Client: The site on my target, a DUF7684 family protein from Parvularcula marina, mixes acidic side chains with exposed hydrophobic ones. How can a nanobody cover it and make up for the water those charges lose?

The target sequence is: MDQLEYFHLPPGGTPPELSCQQPFAAVVVIKADISAEWRRSVSRWLVQSGCLYMMAWGTESSAWDDSVDHANLEAFDYDEIPDEHLVMTTWHDNEPLEDVLWFATNSLEHPVRKIARLILIDISTQERRIEIMNSIARSAD

The starting nanobody is: QVQLVESGGGLVQAGGSLRLSCAASGFTVSIYKMAWYRQAPGKEREWVAAINGNTGNTKYADSVKGRFTISRDNAKNTVYLQMNSLKPEDTAVYYCYVLVRREYWGQGTQVTVSA

Predicted complex (target, then binder):
Amino acid sequence: MDQLEYFHLPPGGTPPELSCQQPFAAVVVIKADISAEWRRSVSRWLVQSGCLYMMAWGTESSAWDDSVDHANLEAFDYDEIPDEHLVMTTWHDNEPLEDVLWFATNSLEHPVRKIARLILIDISTQERRIEIMNSIARSAD
Amino acid sequence: QVQLVESGGGLVQAGGSLRLSCAASGFTVSIYKMAWYRQAPGKEREWVAAINGNTGNTKYADSVKGRFTISRDNAKNTVYLQMNSLKPEDTAVYYCYVLVRREYWGQGTQVTVSA
């Protein structure tokens, strides 16, 4: 993973258009109250866009973990998911974002795919790019 | 083939303890999220606890926090549920769960807590 791409996604907003269908890992940072319906829609977008590893940090992070698993199953009609489309998921409670970013760059293990692209999706009411980028800089250590 | 085999259920007095085991094969427990669910008679199946694959982080349902502990032994490819301070309302069939390429459930193990 060579570089992190940052996207701000306000609650209820439309997920960004990704210019490439290359497989990616996503760090989903949640700092707002989120409806279950919108969480499901973002989860579907992640799966459809080529996410193969999703790491949730923040509010109700384990619910995001479950939502992405559900979206992955749904995309294949609850039949067997091909290995190359399997989305690995984790949740991260009670740890600083820097530790999650370190995990994302150093410890990801997908059973069949190498994941070269890392995206951070900042789900918050106000964009926090500088704050998030400082956390990224600290995680490089 | 993915298989999940639960064991350790039984009859126990209220206030007692049990340890459930889920022996896994066909996948590596250190990579995948694993969970315990339970289903009491006439009730819907409910989530109890989960453990992250790669990180080992844990999460618990409010009804069991402080009493139950999920853990794993990667060398034995096994996940555990330590249940302490058991109550009659913990009586249920307990299931081990994993999503590998599809959802897999164990056969379940009965836990009965008598007053």

Consultant: Every structure and binding outcome here is computed, and none is measured. Numbering runs sequentially along each chain, without an antibody scheme.

In the starting model, the binder's CDR1 faces target aspartates and Met88, CDR2 lies along the strand carrying target Trp91, and CDR3 reaches a helix and an acidic loop. Each mutant is made from the current lead and compared with it, beginning with this design.

Client: Does the Met34 to Val mutant gain or lose affinity?

Consultant: Neither; predicted affinity is about the same. This CDR1 position makes no steady target contact with either side chain.

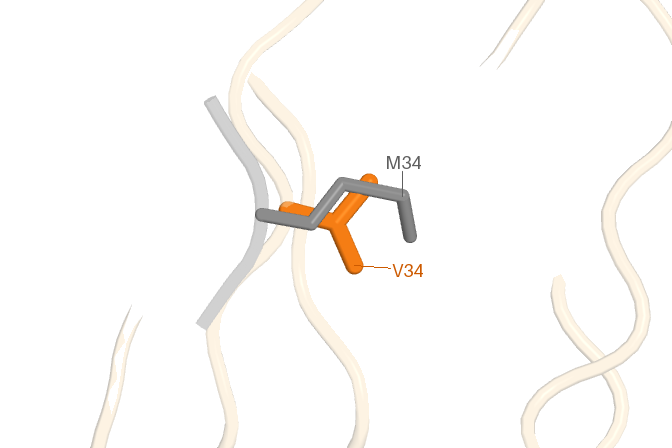
Met34 to Val, with the old side chain gray and the new orange; target residues, blue in close-ups, are too distant to appear here. In every panel, a dashed line is a polar contact in that particular model; only those that persist from model to model count as bonds in the text.

Client: What consequence does Ile51 to Leu have for binding?

Consultant: Essentially none is predicted. At this CDR2 position, both isomers only graze target Trp91, and the lead keeps isoleucine.

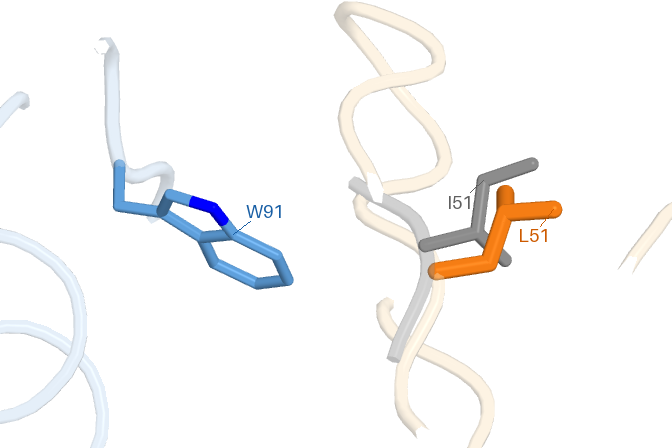
Ile51 to Leu beside target Trp91.

Client: Does Thr55 to Leu hurt or help?

Consultant: Neither, by prediction. Leucine rests against target Phe103, as this CDR2 threonine does. Binder Asn57 loses its hydrogen bond to the target's Trp91 backbone, with no evident net cost.

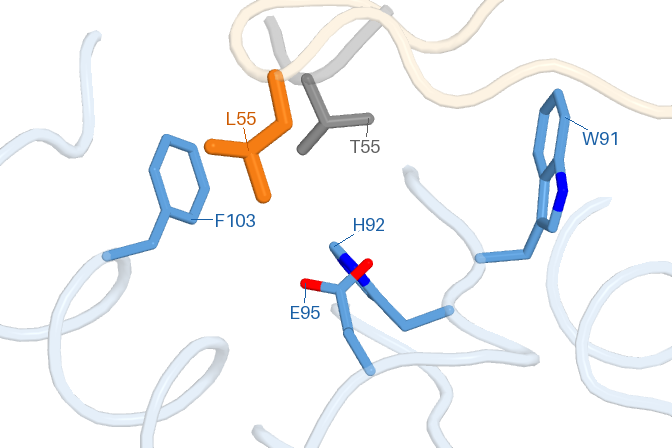
Thr55 to Leu near target Trp91, His92, Glu95 and Phe103.

Client: Is the mutant with Tyr32 to Ile, Asn57 to Leu and Lys59 to Met a poorer binder?

Consultant: Yes, it is predicted to be far poorer. In the lead, Tyr32 touches target Met88, Asn57 hydrogen-bonds to target Glu95 and the Trp91 backbone, and Lys59 lies against target Ser62 and Trp91. Removing polar groups may matter, but the mutant cannot be placed reliably, and no single mutation can be blamed.

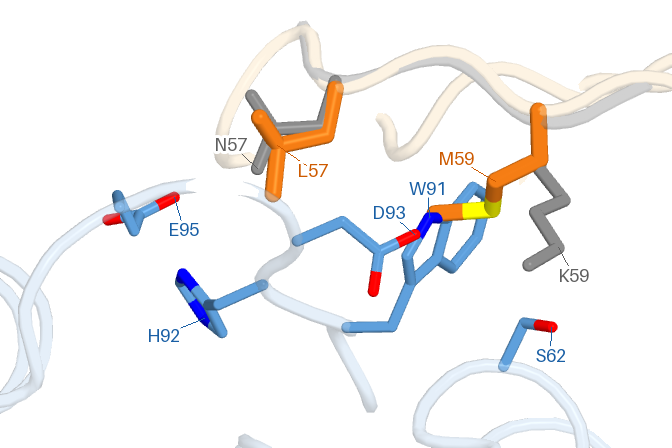
Lys59 to Met and Asn57 to Leu, overlaid on the lead's pose, near target Ser62, Trp91 and Glu95.

Client: Is affinity gained or lost with Ile31 to Arg, Asn52 to Lys and Arg101 to Tyr?

Consultant: A large loss is predicted, with no dependable binding geometry. Ile31 is peripheral, but Asn52 fits against target Thr90 and Trp91 and bonds to the latter's backbone. In CDR3, Arg101 forms salt bridges with target Glu80 and Asp83, which tyrosine cannot replace. Either crowding at 52 or lost charge at 101 could contribute.

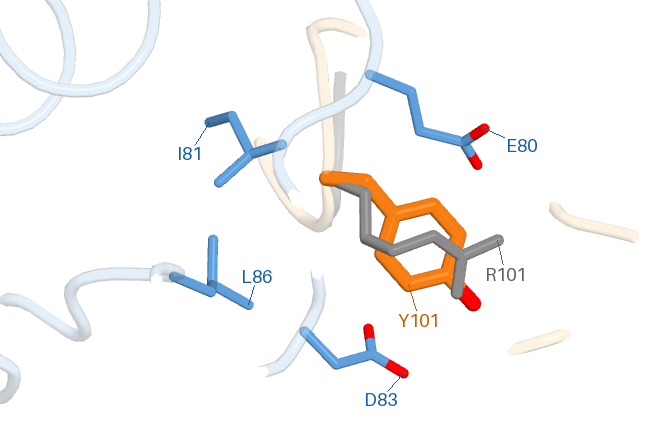
Arg101 to Tyr, overlaid on the lead's pose, with target Glu80, Ile81, Asp83 and Leu86.

Client: What happens to binding with Ile31 to Thr, Lys33 to Arg and Arg101 to Ser?

Consultant: It is predicted to become much weaker. The lead's Lys33, in CDR1, pairs with target Asp65, Asp66 and Asp69. This mutant reshapes that cation and removes the one at 101, plausibly disturbing both acidic patches, though its own placement is uncertain.

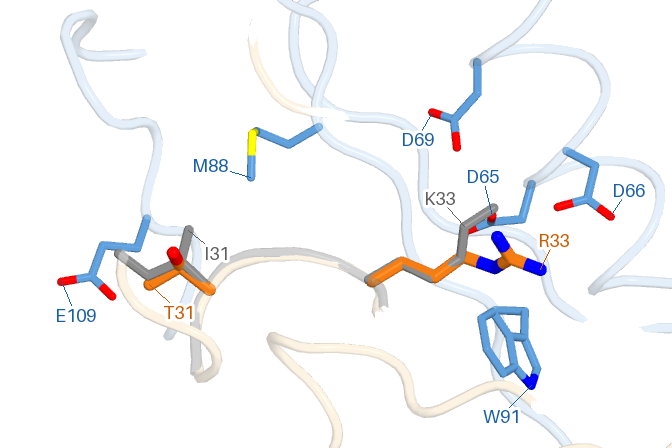
Lys33 to Arg and Ile31 to Thr, overlaid on the lead's pose, near target Asp65, Asp66, Asp69 and Met88.

Client: Tell me whether Leu99 to Asp hurts or helps.

Consultant: It hurts predicted binding badly. This CDR3 leucine lies against target Asp69 and Leu73, and the mutant has no trustworthy docked arrangement. Aspartate probably sacrifices hydrophobic contact while bringing a negative charge up to another.

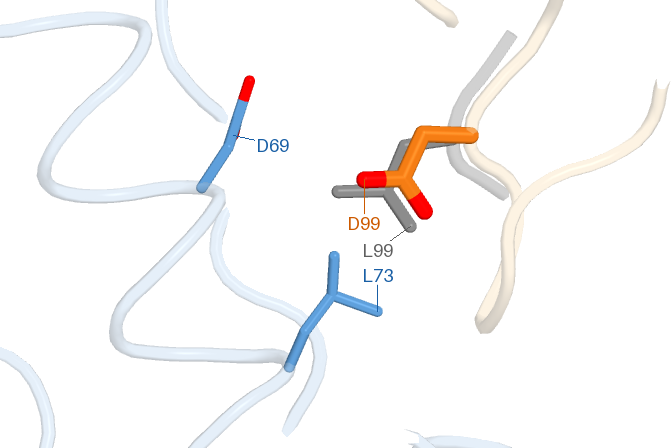
Leu99 to Asp beside target Asp69 and Leu73.

Client: Does Leu99 to Pro make a poorer binder than the current lead?

Consultant: Yes, a poorer one in the prediction. Proline keeps no steady contact with target Asp69 or Leu73. A loss even without added charge suggests that leucine's packing itself matters, although proline may also constrain the loop.

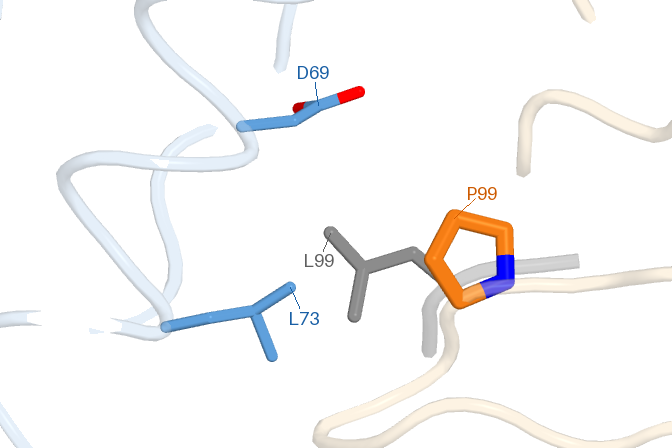
Leu99 to Pro with target Asp69 and Leu73.

Client: Does Lys33 to Arg alone gain or lose affinity?

Consultant: It loses predicted affinity, and the model no longer settles on a convincing pose. Since the charge is preserved, I infer that lysine's compact ammonium group fits among target Asp65, Asp66 and Asp69 better than arginine's broad guanidinium.

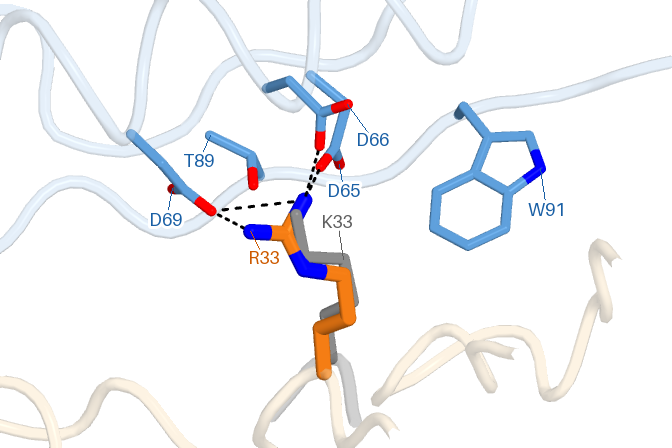
Lys33 to Arg among target Asp65, Asp66, Asp69, Thr89 and Trp91.

Client: What follows from Tyr32 to Met, Asn52 to Ser and Thr58 to Gly?

Consultant: Modelled binding becomes weaker. Met32 still touches target Met88, and Ser52 keeps the bond to the Trp91 backbone but no longer reaches Thr90. Gly58 has no steady contact, while binder Asn57 loses its bond to Trp91 and Lys59 its packing there. Together, the mutations appear to loosen CDR2's hold on the strand.

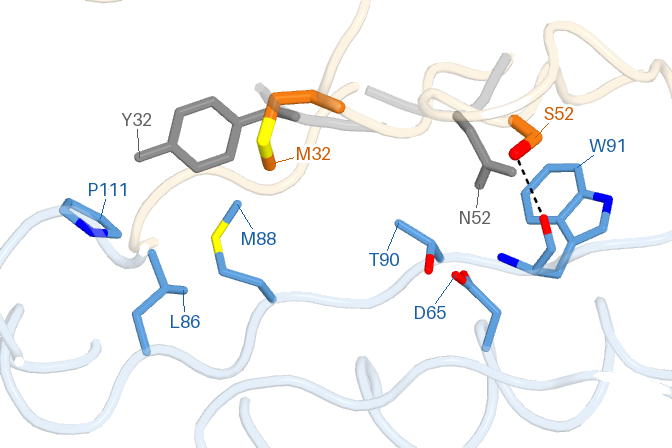
Asn52 to Ser and Tyr32 to Met near target Met88, Thr90 and Trp91.

Client: Do Ile51 to Pro, Thr58 to Asn and Lys59 to Ala together help or hurt?

Consultant: They are predicted to hurt. Positions 51 and 58 stop brushing target Trp91, while Ala59 keeps Trp91 but loses Ser62. CDR1 contacts shift too: Tyr32 leaves target Met88, and Lys33 gives up Asp66 and Trp91. New contacts, including binder Lys33 with Thr89 and binder Ile31 with Pro111, apparently fail to compensate.

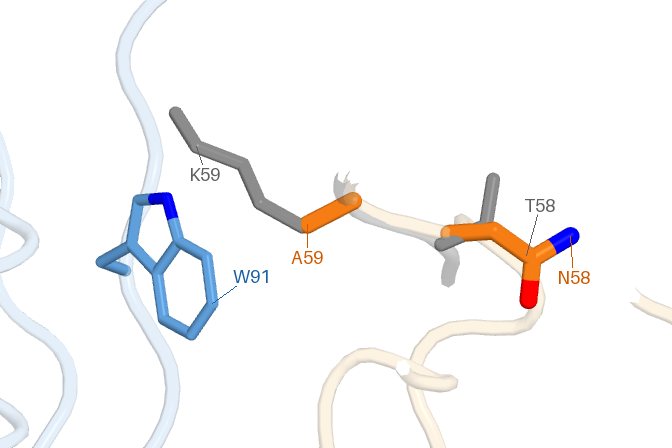
Lys59 to Ala and Thr58 to Asn beside target Trp91, with the lead overlaid on the mutant's pose.

Client: Is the Thr55 to Tyr mutant a poorer binder?

Consultant: No, it is predicted to bind better, and becomes the current lead. Tyrosine keeps target Phe103 and also reaches His92 and Glu95, coverage that leucine lacks and that may explain the gain. Elsewhere, binder Ile31 meets target Pro111, Asn54 bonds to the target's Ser107 backbone, and Lys33 trades its salt bridge with target Asp66 for a hydrogen bond to Thr89.

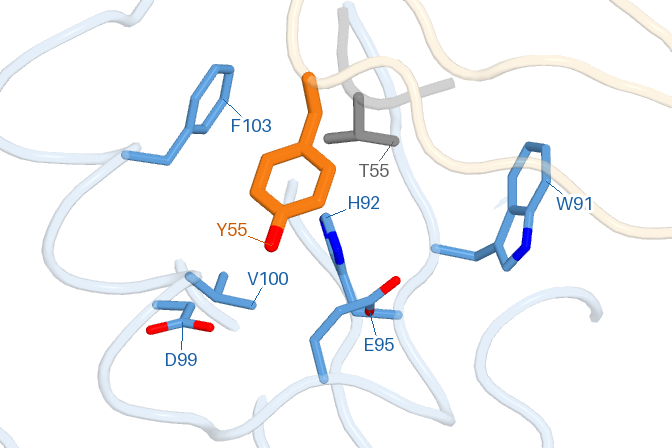
Thr55 to Tyr near target His92, Glu95 and Phe103.

Client: Do Tyr32 to Glu, Asn52 to Thr and Thr58 to His raise or lower affinity?

Consultant: They lower predicted affinity sharply, leaving the pose unresolved. In this lead, Tyr32 lies on target Leu86, Met88 and Pro111, Asn52 holds the strand, and Thr58 skims target Trp91. Glutamate may be unwelcome on so acidic a surface, but its effect is not isolated.

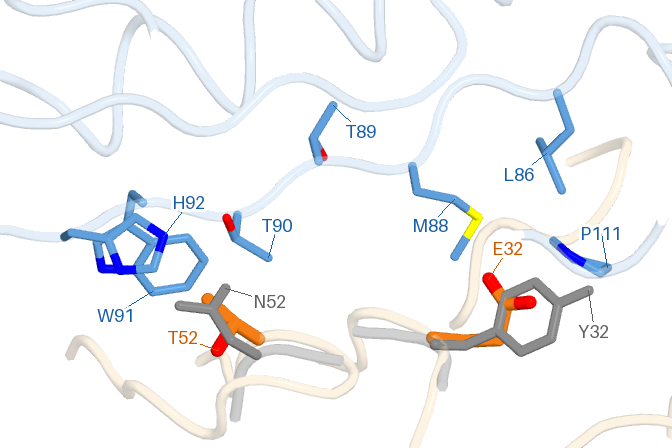
Asn52 to Thr and Tyr32 to Glu near target Leu86, Met88, Thr90, Trp91 and Pro111.

Client: What consequence do Tyr32 to Lys, Met34 to Val and Asn54 to Gln have?

Consultant: Predicted binding becomes stronger, and all three pass into the current lead. Lys32 still touches target Leu86 and Met88, adding a salt bridge to Asp69 and a hydrogen bond to the Val87 backbone. Gln54 exchanges target Tyr53, Phe103 and Ser107 for Met88, while Val34 stays out of contact.

Binder Lys33 regains target Asp66 and binder Asn52 bonds to the Thr89 backbone, though binder Ile31 loses its packing. The new lysine is a plausible contributor, but this mutant alone cannot assign credit.

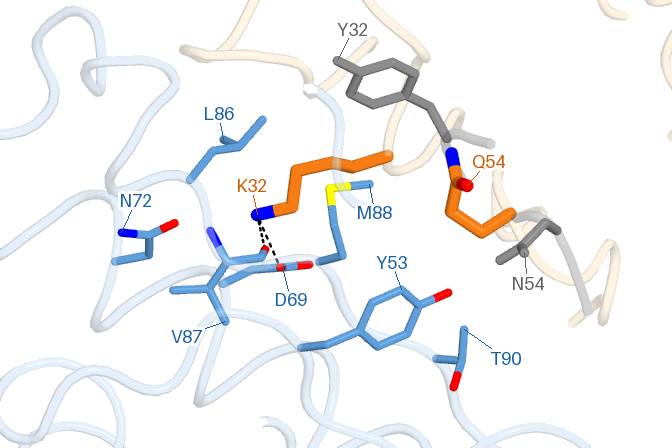
Tyr32 to Lys and Asn54 to Gln with target Tyr53, Asp69, Val87 and Met88.

Client: Say whether Lys32 to Val, Gln54 to Ser and Thr58 to Val hurt or help.

Consultant: They hurt greatly in the prediction. Val32 loses the bonds to target Asp69 and Val87 and scarcely reaches Met88. Ser54 touches target Phe103 instead of Met88, and position 58 remains marginal. The links from binder Lys33 to Asp66 and binder Asn52 to Thr89 also disappear, suggesting that a wider polar network suffers.

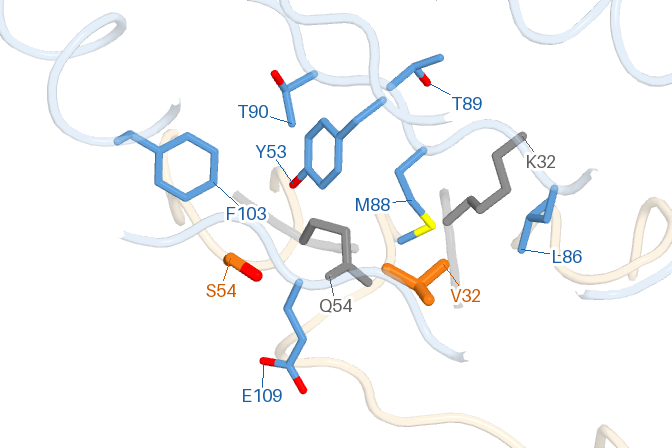
Lys32 to Val and Gln54 to Ser near target Leu86, Met88 and Phe103.

Client: Is Arg101 to Lys a poorer binder than the current lead?

Consultant: No, it is predicted to be about equivalent, and arginine stays. Lysine preserves the salt bridges to target Glu80 and Asp83 and the backbone-to-backbone bond with Ile81. Unlike position 33, this one seems to accept either cation.

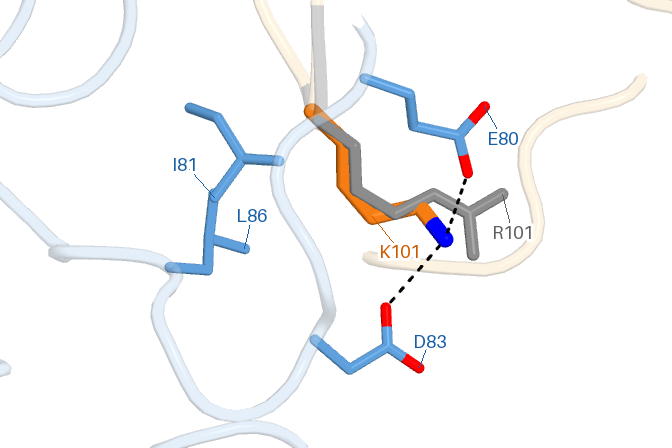
Arg101 to Lys with target Glu80, Ile81, Asp83 and Leu86.

Client: Does the Tyr55 to Asn mutant gain or lose affinity?

Consultant: It gains predicted affinity and becomes the current lead. Asparagine gives up target His92, Glu95 and Phe103, keeps Thr90, and hydrogen-bonds to the Trp91 backbone. Binder Gln54 now touches target Thr90, and binder Asn57 bonds to Asp93. In this background, a close polar fit to the strand seems worth more than the ring's coverage.

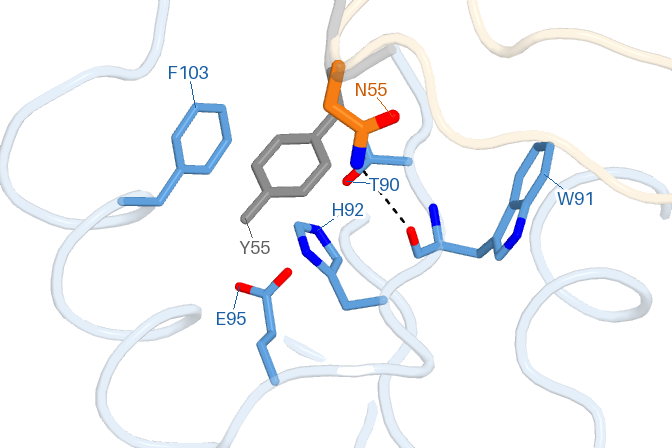
Tyr55 to Asn near target Thr90, Trp91, His92, Glu95 and Phe103.

Client: What does Lys32 to Tyr do to binding?

Consultant: Computed binding becomes weaker, so lysine stays. Tyrosine rests on target Met88 and Pro111 in place of the bonds to Asp69 and Val87. Binder Asn52 loses a hydrogen bond to target Asp65, and binder Gln54 and Asn55 leave Thr90, with Gln54 turning to target Tyr53. This single reversal supports a contribution from Lys32 itself, probably through its charge and hydrogen bonding.

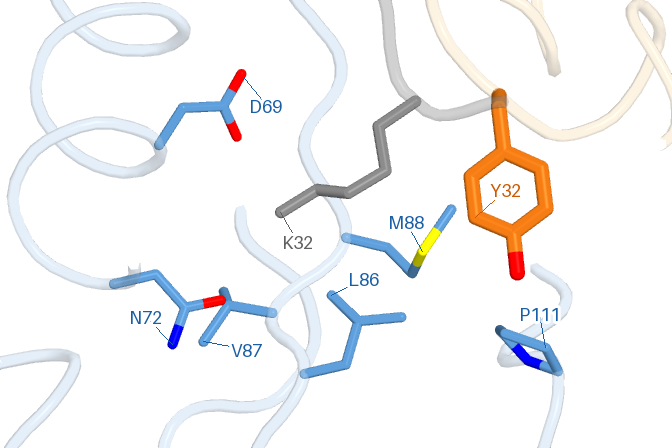
Lys32 to Tyr with target Asp69, Val87, Met88 and Pro111.

Client: Which design comes out best overall?

Consultant: The one carrying Tyr32 to Lys, Met34 to Val, Asn54 to Gln and Thr55 to Asn. It is predicted to bind far better than the start, with a confidently modelled interface.

Its sequence is: QVQLVESGGGLVQAGGSLRLSCAASGFTVSIKKVAWYRQAPGKEREWVAAINGQNGNTKYADSVKGRFTISRDNAKNTVYLQMNSLKPEDTAVYYCYVLVRREYWGQGTQVTVSA

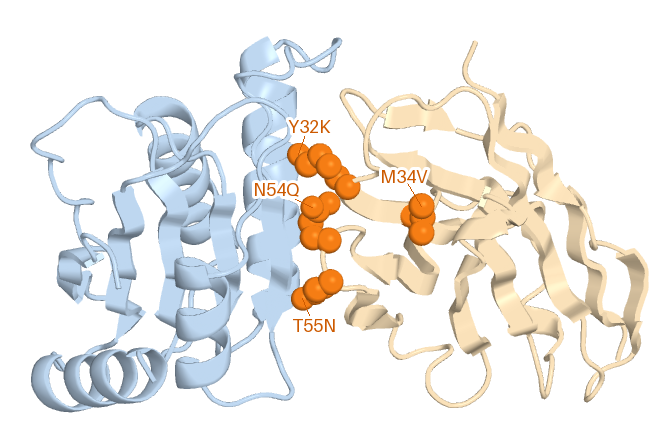
The whole final complex, with the target pale blue, the binder pale orange and side chains that differ from the start as orange spheres.

Client: What does this target want from a binder?

Consultant: The predictions favor positive charges matched to its acidic patches. That means lysine at binder position 32 for target Asp69 and the Val87 backbone, lysine at 33 for target Asp65, Asp66 and Asp69, and arginine or lysine at 101 for target Glu80 and Asp83.

They also favor compact hydrogen-bonding side chains in CDR2, where asparagines at 52, 55 and 57 engage the target backbone at Thr89 and Trp91. Binder Lys59 lies against Trp91 and pairs with Asp66, although positions 52, 57 and 59 change only in combinations, so their individual weight is uncertain. Binder Leu99 supplies hydrophobic packing against the helix at target Leu73, while 34 and 51 tolerate the conservative swaps tried.

The predictions argue against aspartate or proline at 99, arginine at 33, a return to tyrosine at 32, and combinations that strip away the interface's cations or loosen CDR2 from the strand.